The target is an ArnR1-like winged helix-turn-helix domain-containing protein from Methanosarcinales.

Target sequence: MGNMRRGKLEIIVDILNVVRKSDATKTAIVYNANLNFNRANQYLIMMMCIGLVEKDINKYSITDLGSEYLHKINDVNMMFSLENNSF

Starting nanobody, numbered sequentially along the chain: EVQLVESGGGLVQAGGSLRLSCAASGFTSRNRVTYWYRQAPGKEREWVAAITYSGDTSYADSVKGRFTISRDNSKNTVYLQMNSLKPEDTAVYYCNVIERVGRGLVAEYWGQGTQVTVSS

Predicted starting complex, target first:
Amino acid sequence: MGNMRRGKLEIIVDILNVVRKSDATKTAIVYNANLNFNRANQYLIMMMCIGLVEKDINKYSITDLGSEYLHKINDVNMMFSLENNSF
Amino acid sequence: EVQLVESGGGLVQAGGSLRLSCAASGFTSRNRVTYWYRQAPGKEREWVAAITYSGDTSYADSVKGRFTISRDNSKNTVYLQMNSLKPEDTAVYYCNVIERVGRGLVAEYWGQGTQVTVSS
């Protein structure tokens, strides 16, 4: 089975998971969410604007709304993961 | 009803300039970001630039220093000034808006696109 490209939602989740674990620089997000700086710049400006993350100096942190998004998405993914684990 | 209309595309020689416009109507939230994307024939759509309602900007590496995104909130219009154009900038350019419309609710809108052709 080949891996498919990540969709927009999957990238948002990966960023949220990184910053949920600890406040993170853009560089840390790039490495830990398997992005490049181009993709990180693309997503972080939107995620700050809609209120999922916030930035202090050079570190990004998850907001209460970002945590709520992550929990809701993980609940849906858990449902599909249980069904899809029977490769 | 939200509508996005791109304009300003056309044919230009390499080294030339164009300004694209994305006229928007029907938005009520300041929590929104406007993107420009482009798609060349046979290629994947790629991000070009972004601007928030408050004026924060971000650029793809391939256009940084040549393209400038700006907005005029009195006209509900976002612009893409494209300078030093190259044949590889040839694409259909799309505006795209992501807006938070309520707690937990995000909407995404696309324009129909405008063709930019850069001849060598």

Every structure and binding outcome here is predicted by computation, and none has been measured.

## Glutamine at 35

What happens when the nanobody's CDR1 changes from Y to Q at position 35? Predicted binding is sharply reduced. The tyrosine hydrogen-bonds to the backbone of target Q42 and rests against target M46. Glutamine can also form hydrogen bonds, but it lacks the ring and the reach, which may explain why no reliable pose emerges.

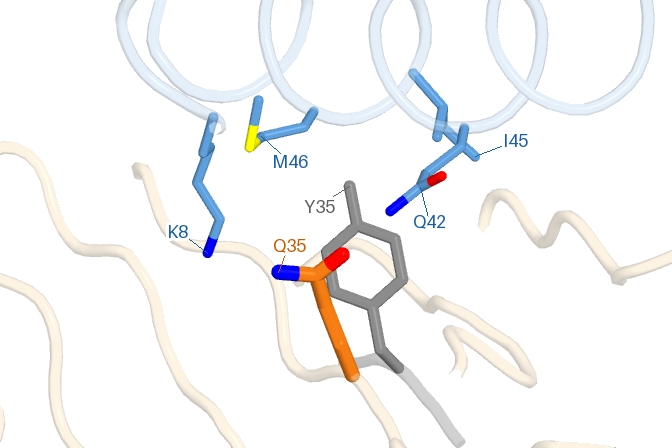
Y to Q at position 35 near target Q42 and M46, with the old side chain gray, the new one orange and target residues blue. In every panel, a dashed line is a polar contact in that particular model; only those that persist from model to model count as bonds in the text.

## Alanine at 33

How does V to A at position 33, also in CDR1, fare? The calculation strongly disfavors it. Valine sits against target M46, and trimming it to a methyl group probably removes needed hydrophobic contact. The complex can no longer be modelled with confidence.

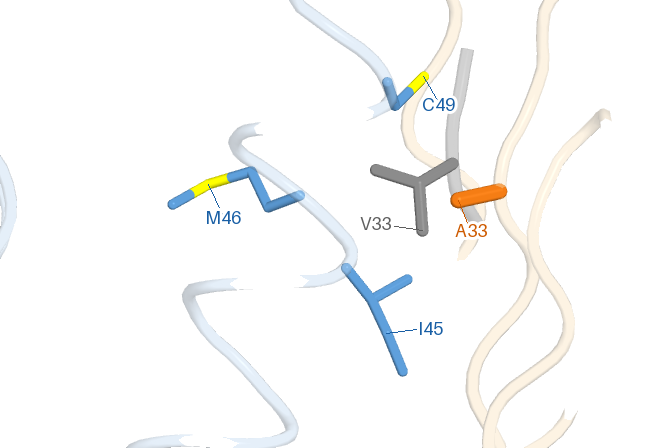
V to A at position 33, with target I45, M46 and C49.

## Isoleucine at 33

And V to I at position 33? Predicted affinity falls steeply, again without a dependable pose. Isoleucine is hydrophobic too and only one carbon larger, so the fit against target M46 seems to depend closely on size and shape.

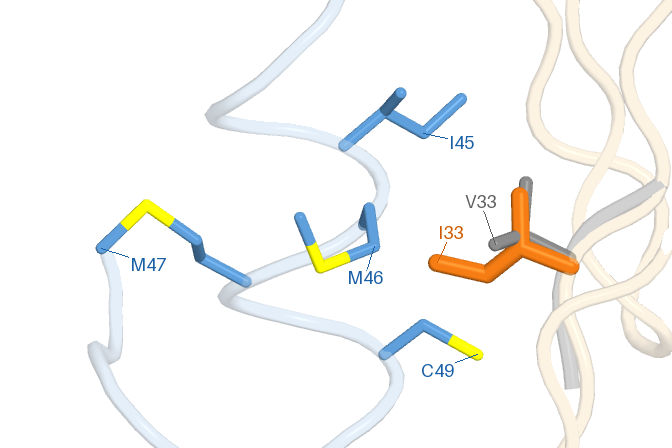
V to I at position 33, laid onto the parent's pose near target I45, M46 and C49.

## Phenylalanine at 32

Does R to F at position 32 in CDR1 matter? Predicted binding is essentially unchanged. Both side chains only graze target C49. Binder V106 gains contact with target I50, but to no clear benefit, and the parent stays.

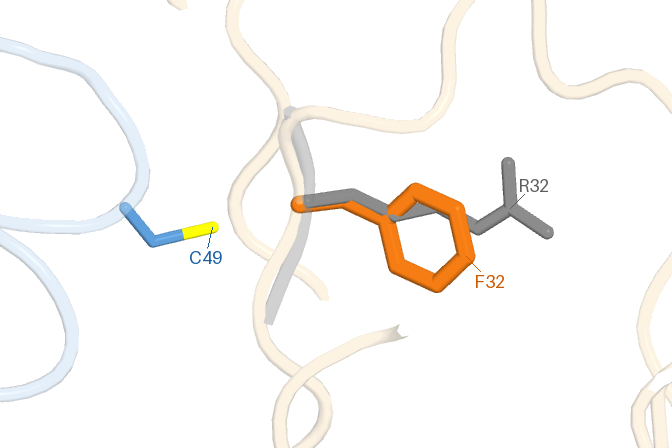
R to F at position 32, beside target C49.

## Glutamate at 32

What about R to E at position 32? The variant is a poorer predicted binder. Glutamate brushes target C49 just as arginine does, so the contacts don't explain the drop. Since neutral phenylalanine is tolerated, gaining a negative charge may matter more than losing a positive one.

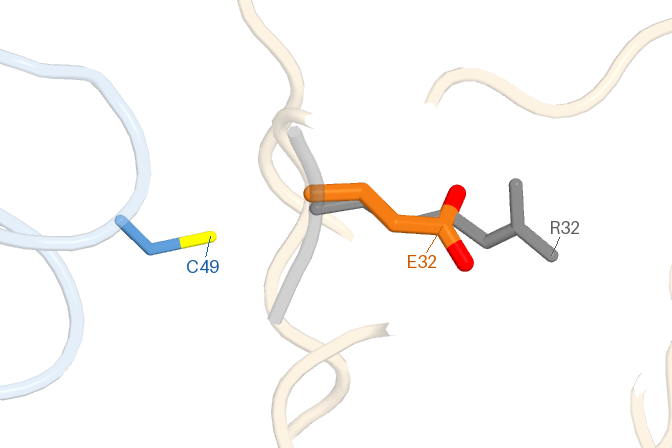
R to E at position 32, beside target C49.

## Glutamate at 98

In CDR3, what does I to E at position 98 do? It is predicted to destabilize the complex severely. Isoleucine lies against target M46, whereas the variant finds no convincing pose. A carboxylate is probably costly to bury against methionine's nonpolar side chain.

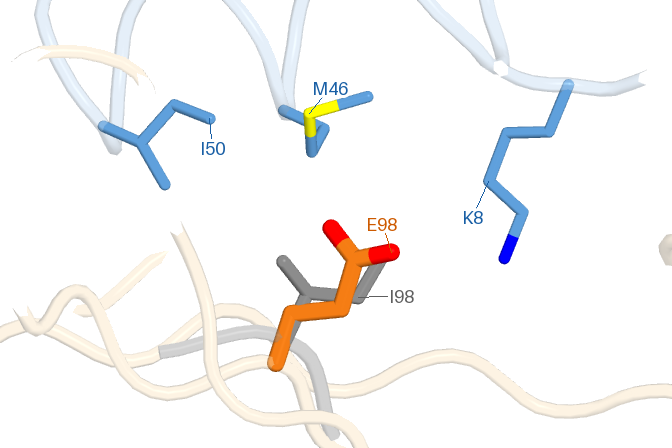
I to E at position 98, laid onto the parent's pose near target K8, M46 and I50.

## Serine at 35

Back in CDR1, how does Y to S at position 35 turn out? Predicted affinity drops a long way. Serine keeps no lasting contact with the target, giving up the bond to Q42 and the packing on M46, and binder W47 loses touch with target N38. As with glutamine, polarity alone seems unable to replace tyrosine.

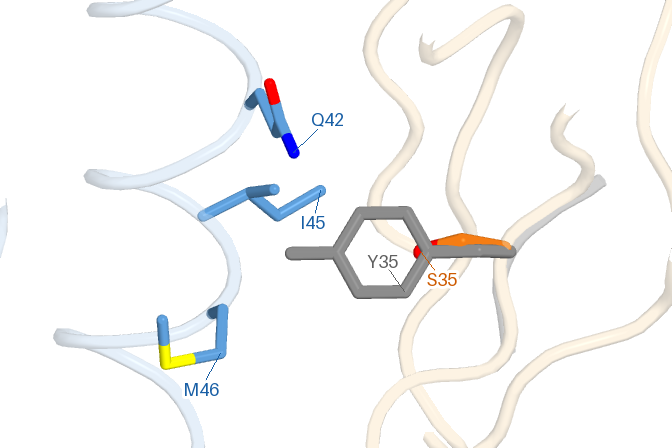
Y to S at position 35, with target Q42, I45 and M46.

## Glutamine at 59

What follows from Y to Q at position 59 in CDR2? Predicted binding holds about level, and the parent is retained. This tyrosine only skims target N38, so little appears to be lost when glutamine makes no regular contact.

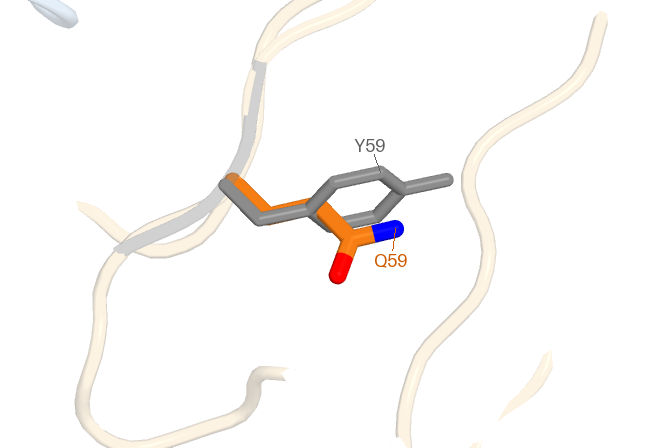
Y to Q at position 59, with no target residue close enough to draw.

## Threonine at 58

Does S to T at position 58 in CDR2 make a difference? The calculation has no real preference, so serine stays. Threonine, with its extra methyl, keeps the contact with target I45 and adds N41. Binder V106 picks up target I50 while binder T52 loses target C49, and these shifts may roughly cancel.

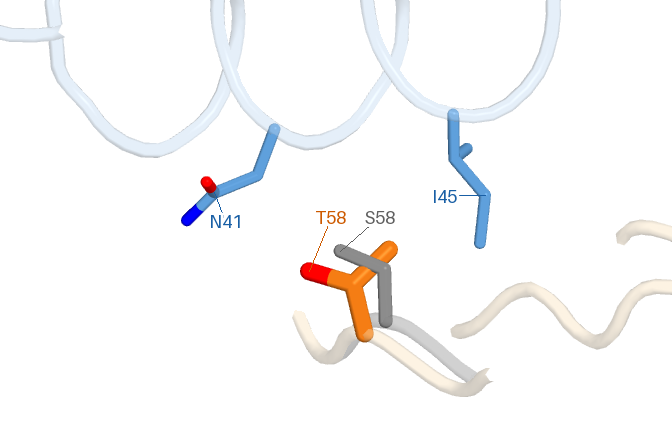
S to T at position 58, with target N41 and I45.

## Tyrosine at 33

How does CDR1 respond to V to Y at position 33? The result is a much poorer predicted binder, with no trustworthy pose. The ring probably overfills the space beside target M46. With alanine and isoleucine also disfavored, valine looks closely matched to this spot.

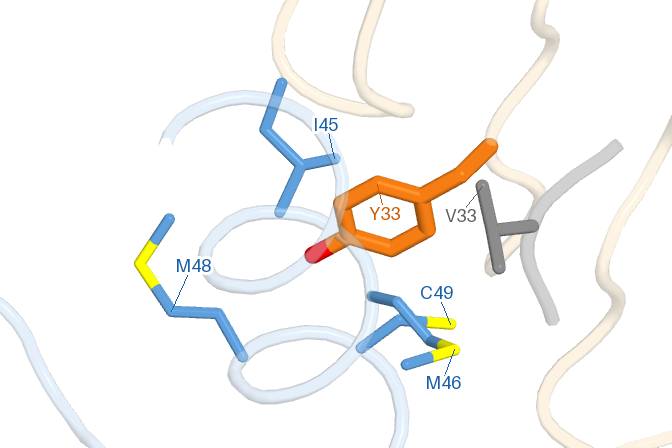
V to Y at position 33, near target I45, M46 and C49.

## Glutamate at 56

What is the effect of D to E at position 56 in CDR2? Predicted affinity stays about the same, and the mutation is left behind. The side chain grows longer but keeps its charge, and either version makes only glancing contact with target I45.

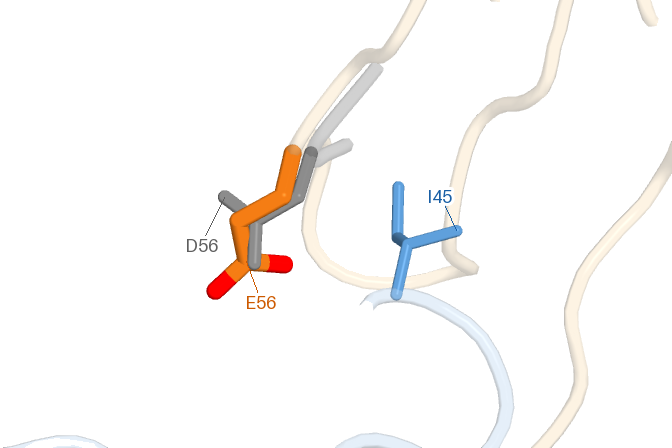
D to E at position 56, beside target I45.

## Proline at 32

Where does R to P at position 32 lead? Predicted binding is greatly reduced, and the pose becomes uncertain. Arginine's faint contact with target C49 can hardly account for that. Proline restricts the backbone and removes its amide hydrogen, so it may distort CDR1 right next to the sensitive binder V33.

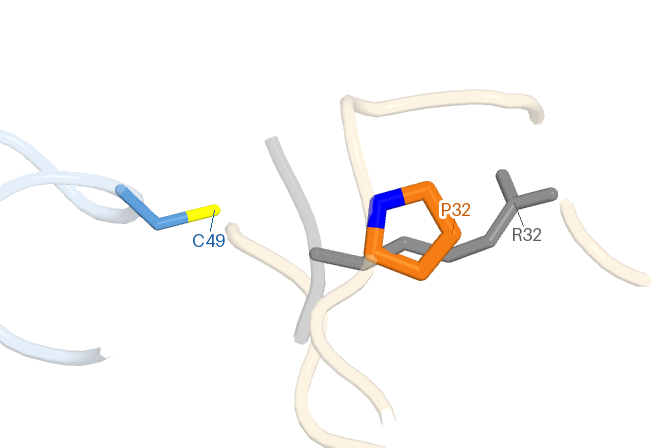
R to P at position 32, laid onto the parent's pose near target C49.

## Leucine at 104

What comes of G to L at position 104 in CDR3? Predicted affinity rises, and this variant becomes the parent. Glycine hardly reaches target L65 and Y69, while leucine settles against target E68, Y69 and K72. The gain probably comes from covering more of this helix, where even charged residues offer nonpolar stems to pack against.

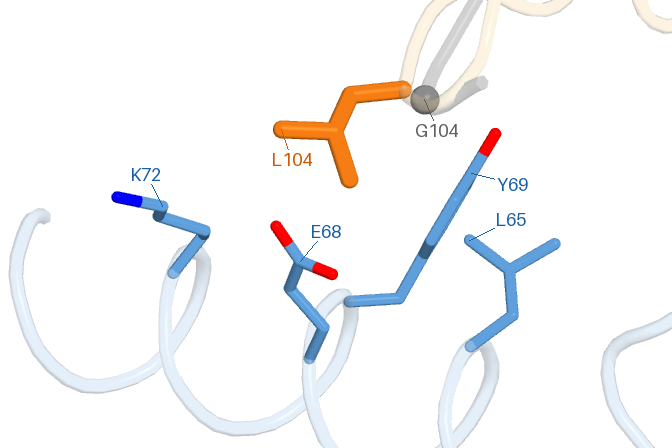
G to L at position 104, with target L65, E68, Y69 and K72.

## Phenylalanine at 104

What about L to F at position 104? Predicted binding is little changed, so leucine remains. The ring keeps leucine's partners and also reaches target L65. The site appears to accept either large hydrophobic side chain, with no reward for extra bulk.

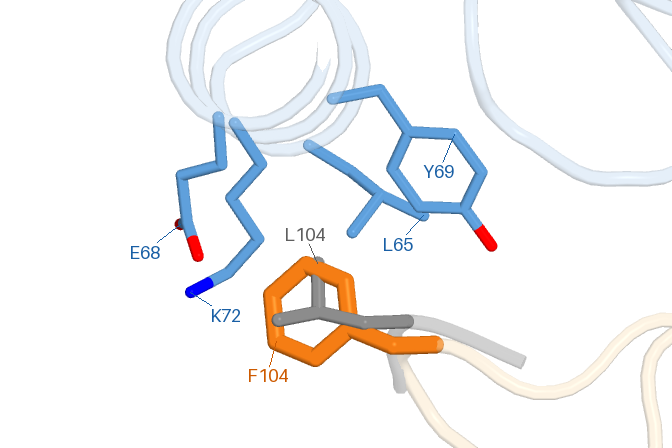
L to F at position 104, with target L65, E68, Y69 and K72.

## Glutamate at 102

How does G to E at position 102, in the same loop, play out? It is predicted to stabilize the complex, and it joins L104 in the new parent. Neither residue touches the target consistently, so direct contacts offer no explanation. A less flexible CDR3 or a longer-range charge effect is possible.

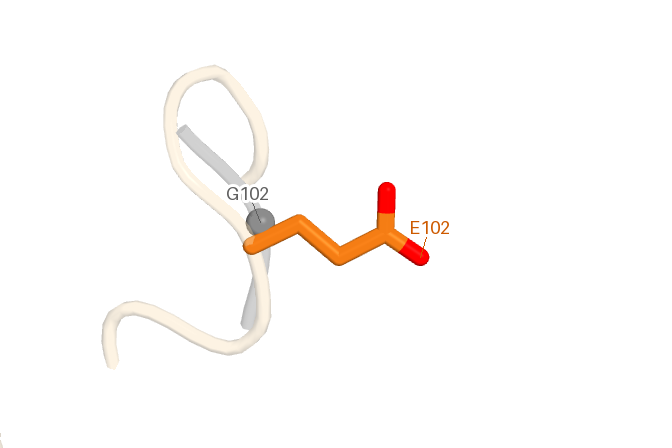
G to E at position 102, with no target residue close enough to draw.

## Glycine at 54

Does S to G at position 54 in CDR2 change anything? The calculation is largely indifferent, and serine is kept. Neither residue holds a contact with the target, and the loop seems to tolerate the added flexibility.

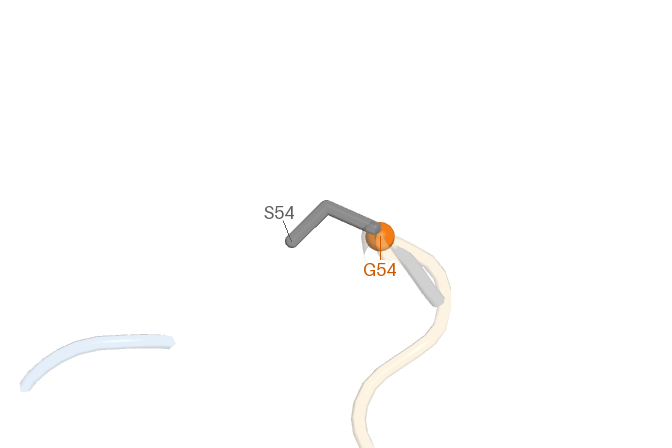
S to G at position 54, with no target residue close enough to draw.

## Isoleucine at 100

What does R to I at position 100 do in CDR3? Predicted affinity falls heavily. In the parent, arginine hydrogen-bonds to the backbone of target I50 and lies along target I50 and L65. Isoleucine retains only the I50 packing, and a new contact between binder L104 and target L65 does not compensate. Arginine's length and polar tip probably both count.

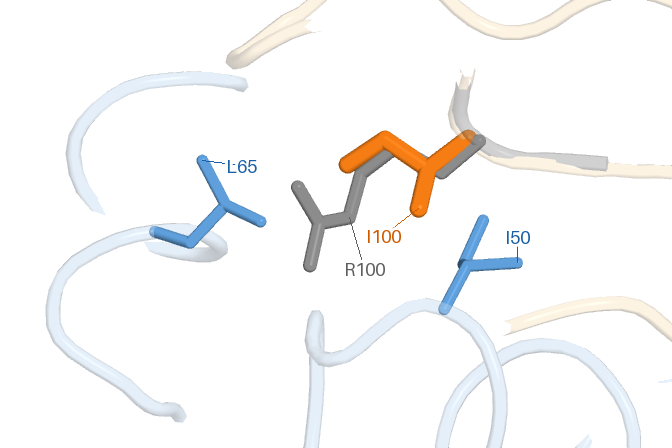
R to I at position 100, with target I50 and L65.

## Lysine at 31

What happens with N to K at position 31 in CDR1? Predicted binding is about the same, so the parent stands. Both residues only brush target C49 and I50, and the added charge seems to matter little at this fringe of the interface.

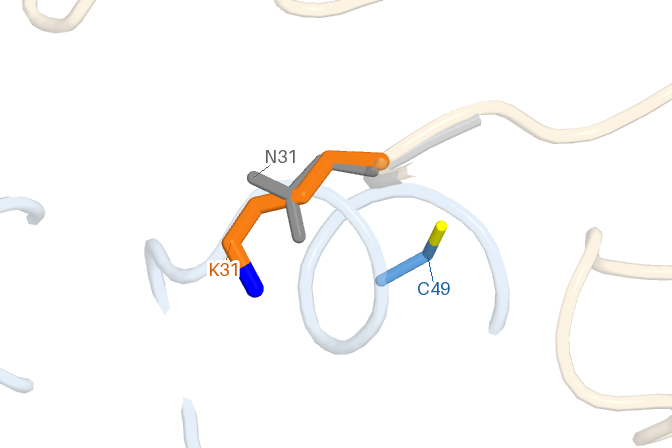
N to K at position 31, beside target C49.

## Lysine at 98

How does I to K at position 98 in CDR3 fare? It is strongly disfavored by the calculation. The parent's isoleucine packs against target K8 and M46, whereas lysine brings a positive charge close to that of K8. Packing also disappears between binder Y35 and target Q42, and between binder V106 and target I50. Repulsion may contribute, but glutamate is disfavored too, suggesting a need for a nonpolar side chain.

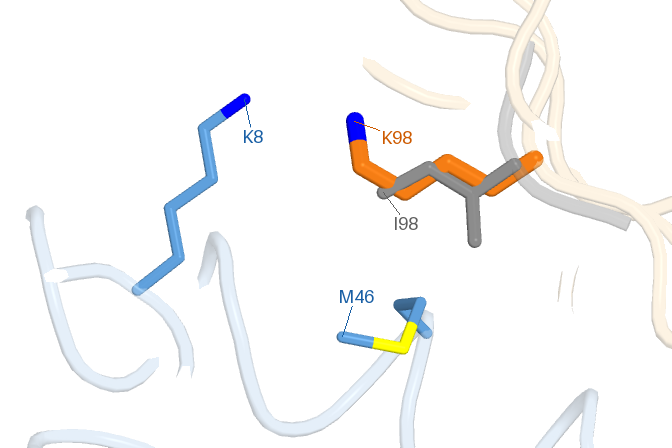
I to K at position 98, with target K8 and M46.

## What this target wants

The best design carries G to L at position 104 and G to E at position 102. It is a far better predicted binder than the start, with a confidently modelled interface.

Final sequence: EVQLVESGGGLVQAGGSLRLSCAASGFTSRNRVTYWYRQAPGKEREWVAAITYSGDTSYADSVKGRFTISRDNSKNTVYLQMNSLKPEDTAVYYCNVIERVERLLVAEYWGQGTQVTVSS

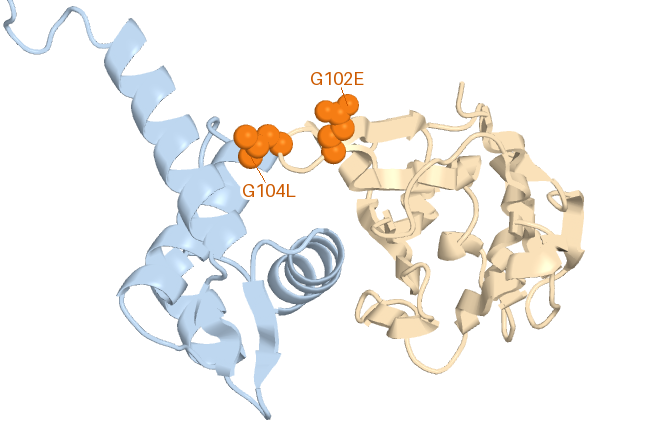
The final complex, with the target pale blue, the binder pale orange and side chains that differ from the start as orange spheres.

The predictions favor a snug hydrophobic fit around target M46: valine at binder position 33, isoleucine at 98, and tyrosine at 35, which also bonds to the backbone of target Q42. In CDR3 they favor arginine at 100 to reach target I50 and L65, leucine or phenylalanine at 104 against target E68 and K72, and, for unclear reasons, glutamate over glycine at 102.

Other modelled contacts go untested. Binder Y37, W47 and D61 meet the target's N38 to Q42 stretch, and binder A50 and T52 cover target I45. Salt bridges join binder E44, R103 and E108 to target R5, E68 and K8, respectively.

The calculations argue against resizing binder V33, swapping Y35 for a smaller polar residue, placing either charge at 98, trading R100 for a short hydrophobic residue, or putting glutamate or proline at 32. The substitutions tried at binder positions 31, 54, 56, 58 and 59 make little predicted difference.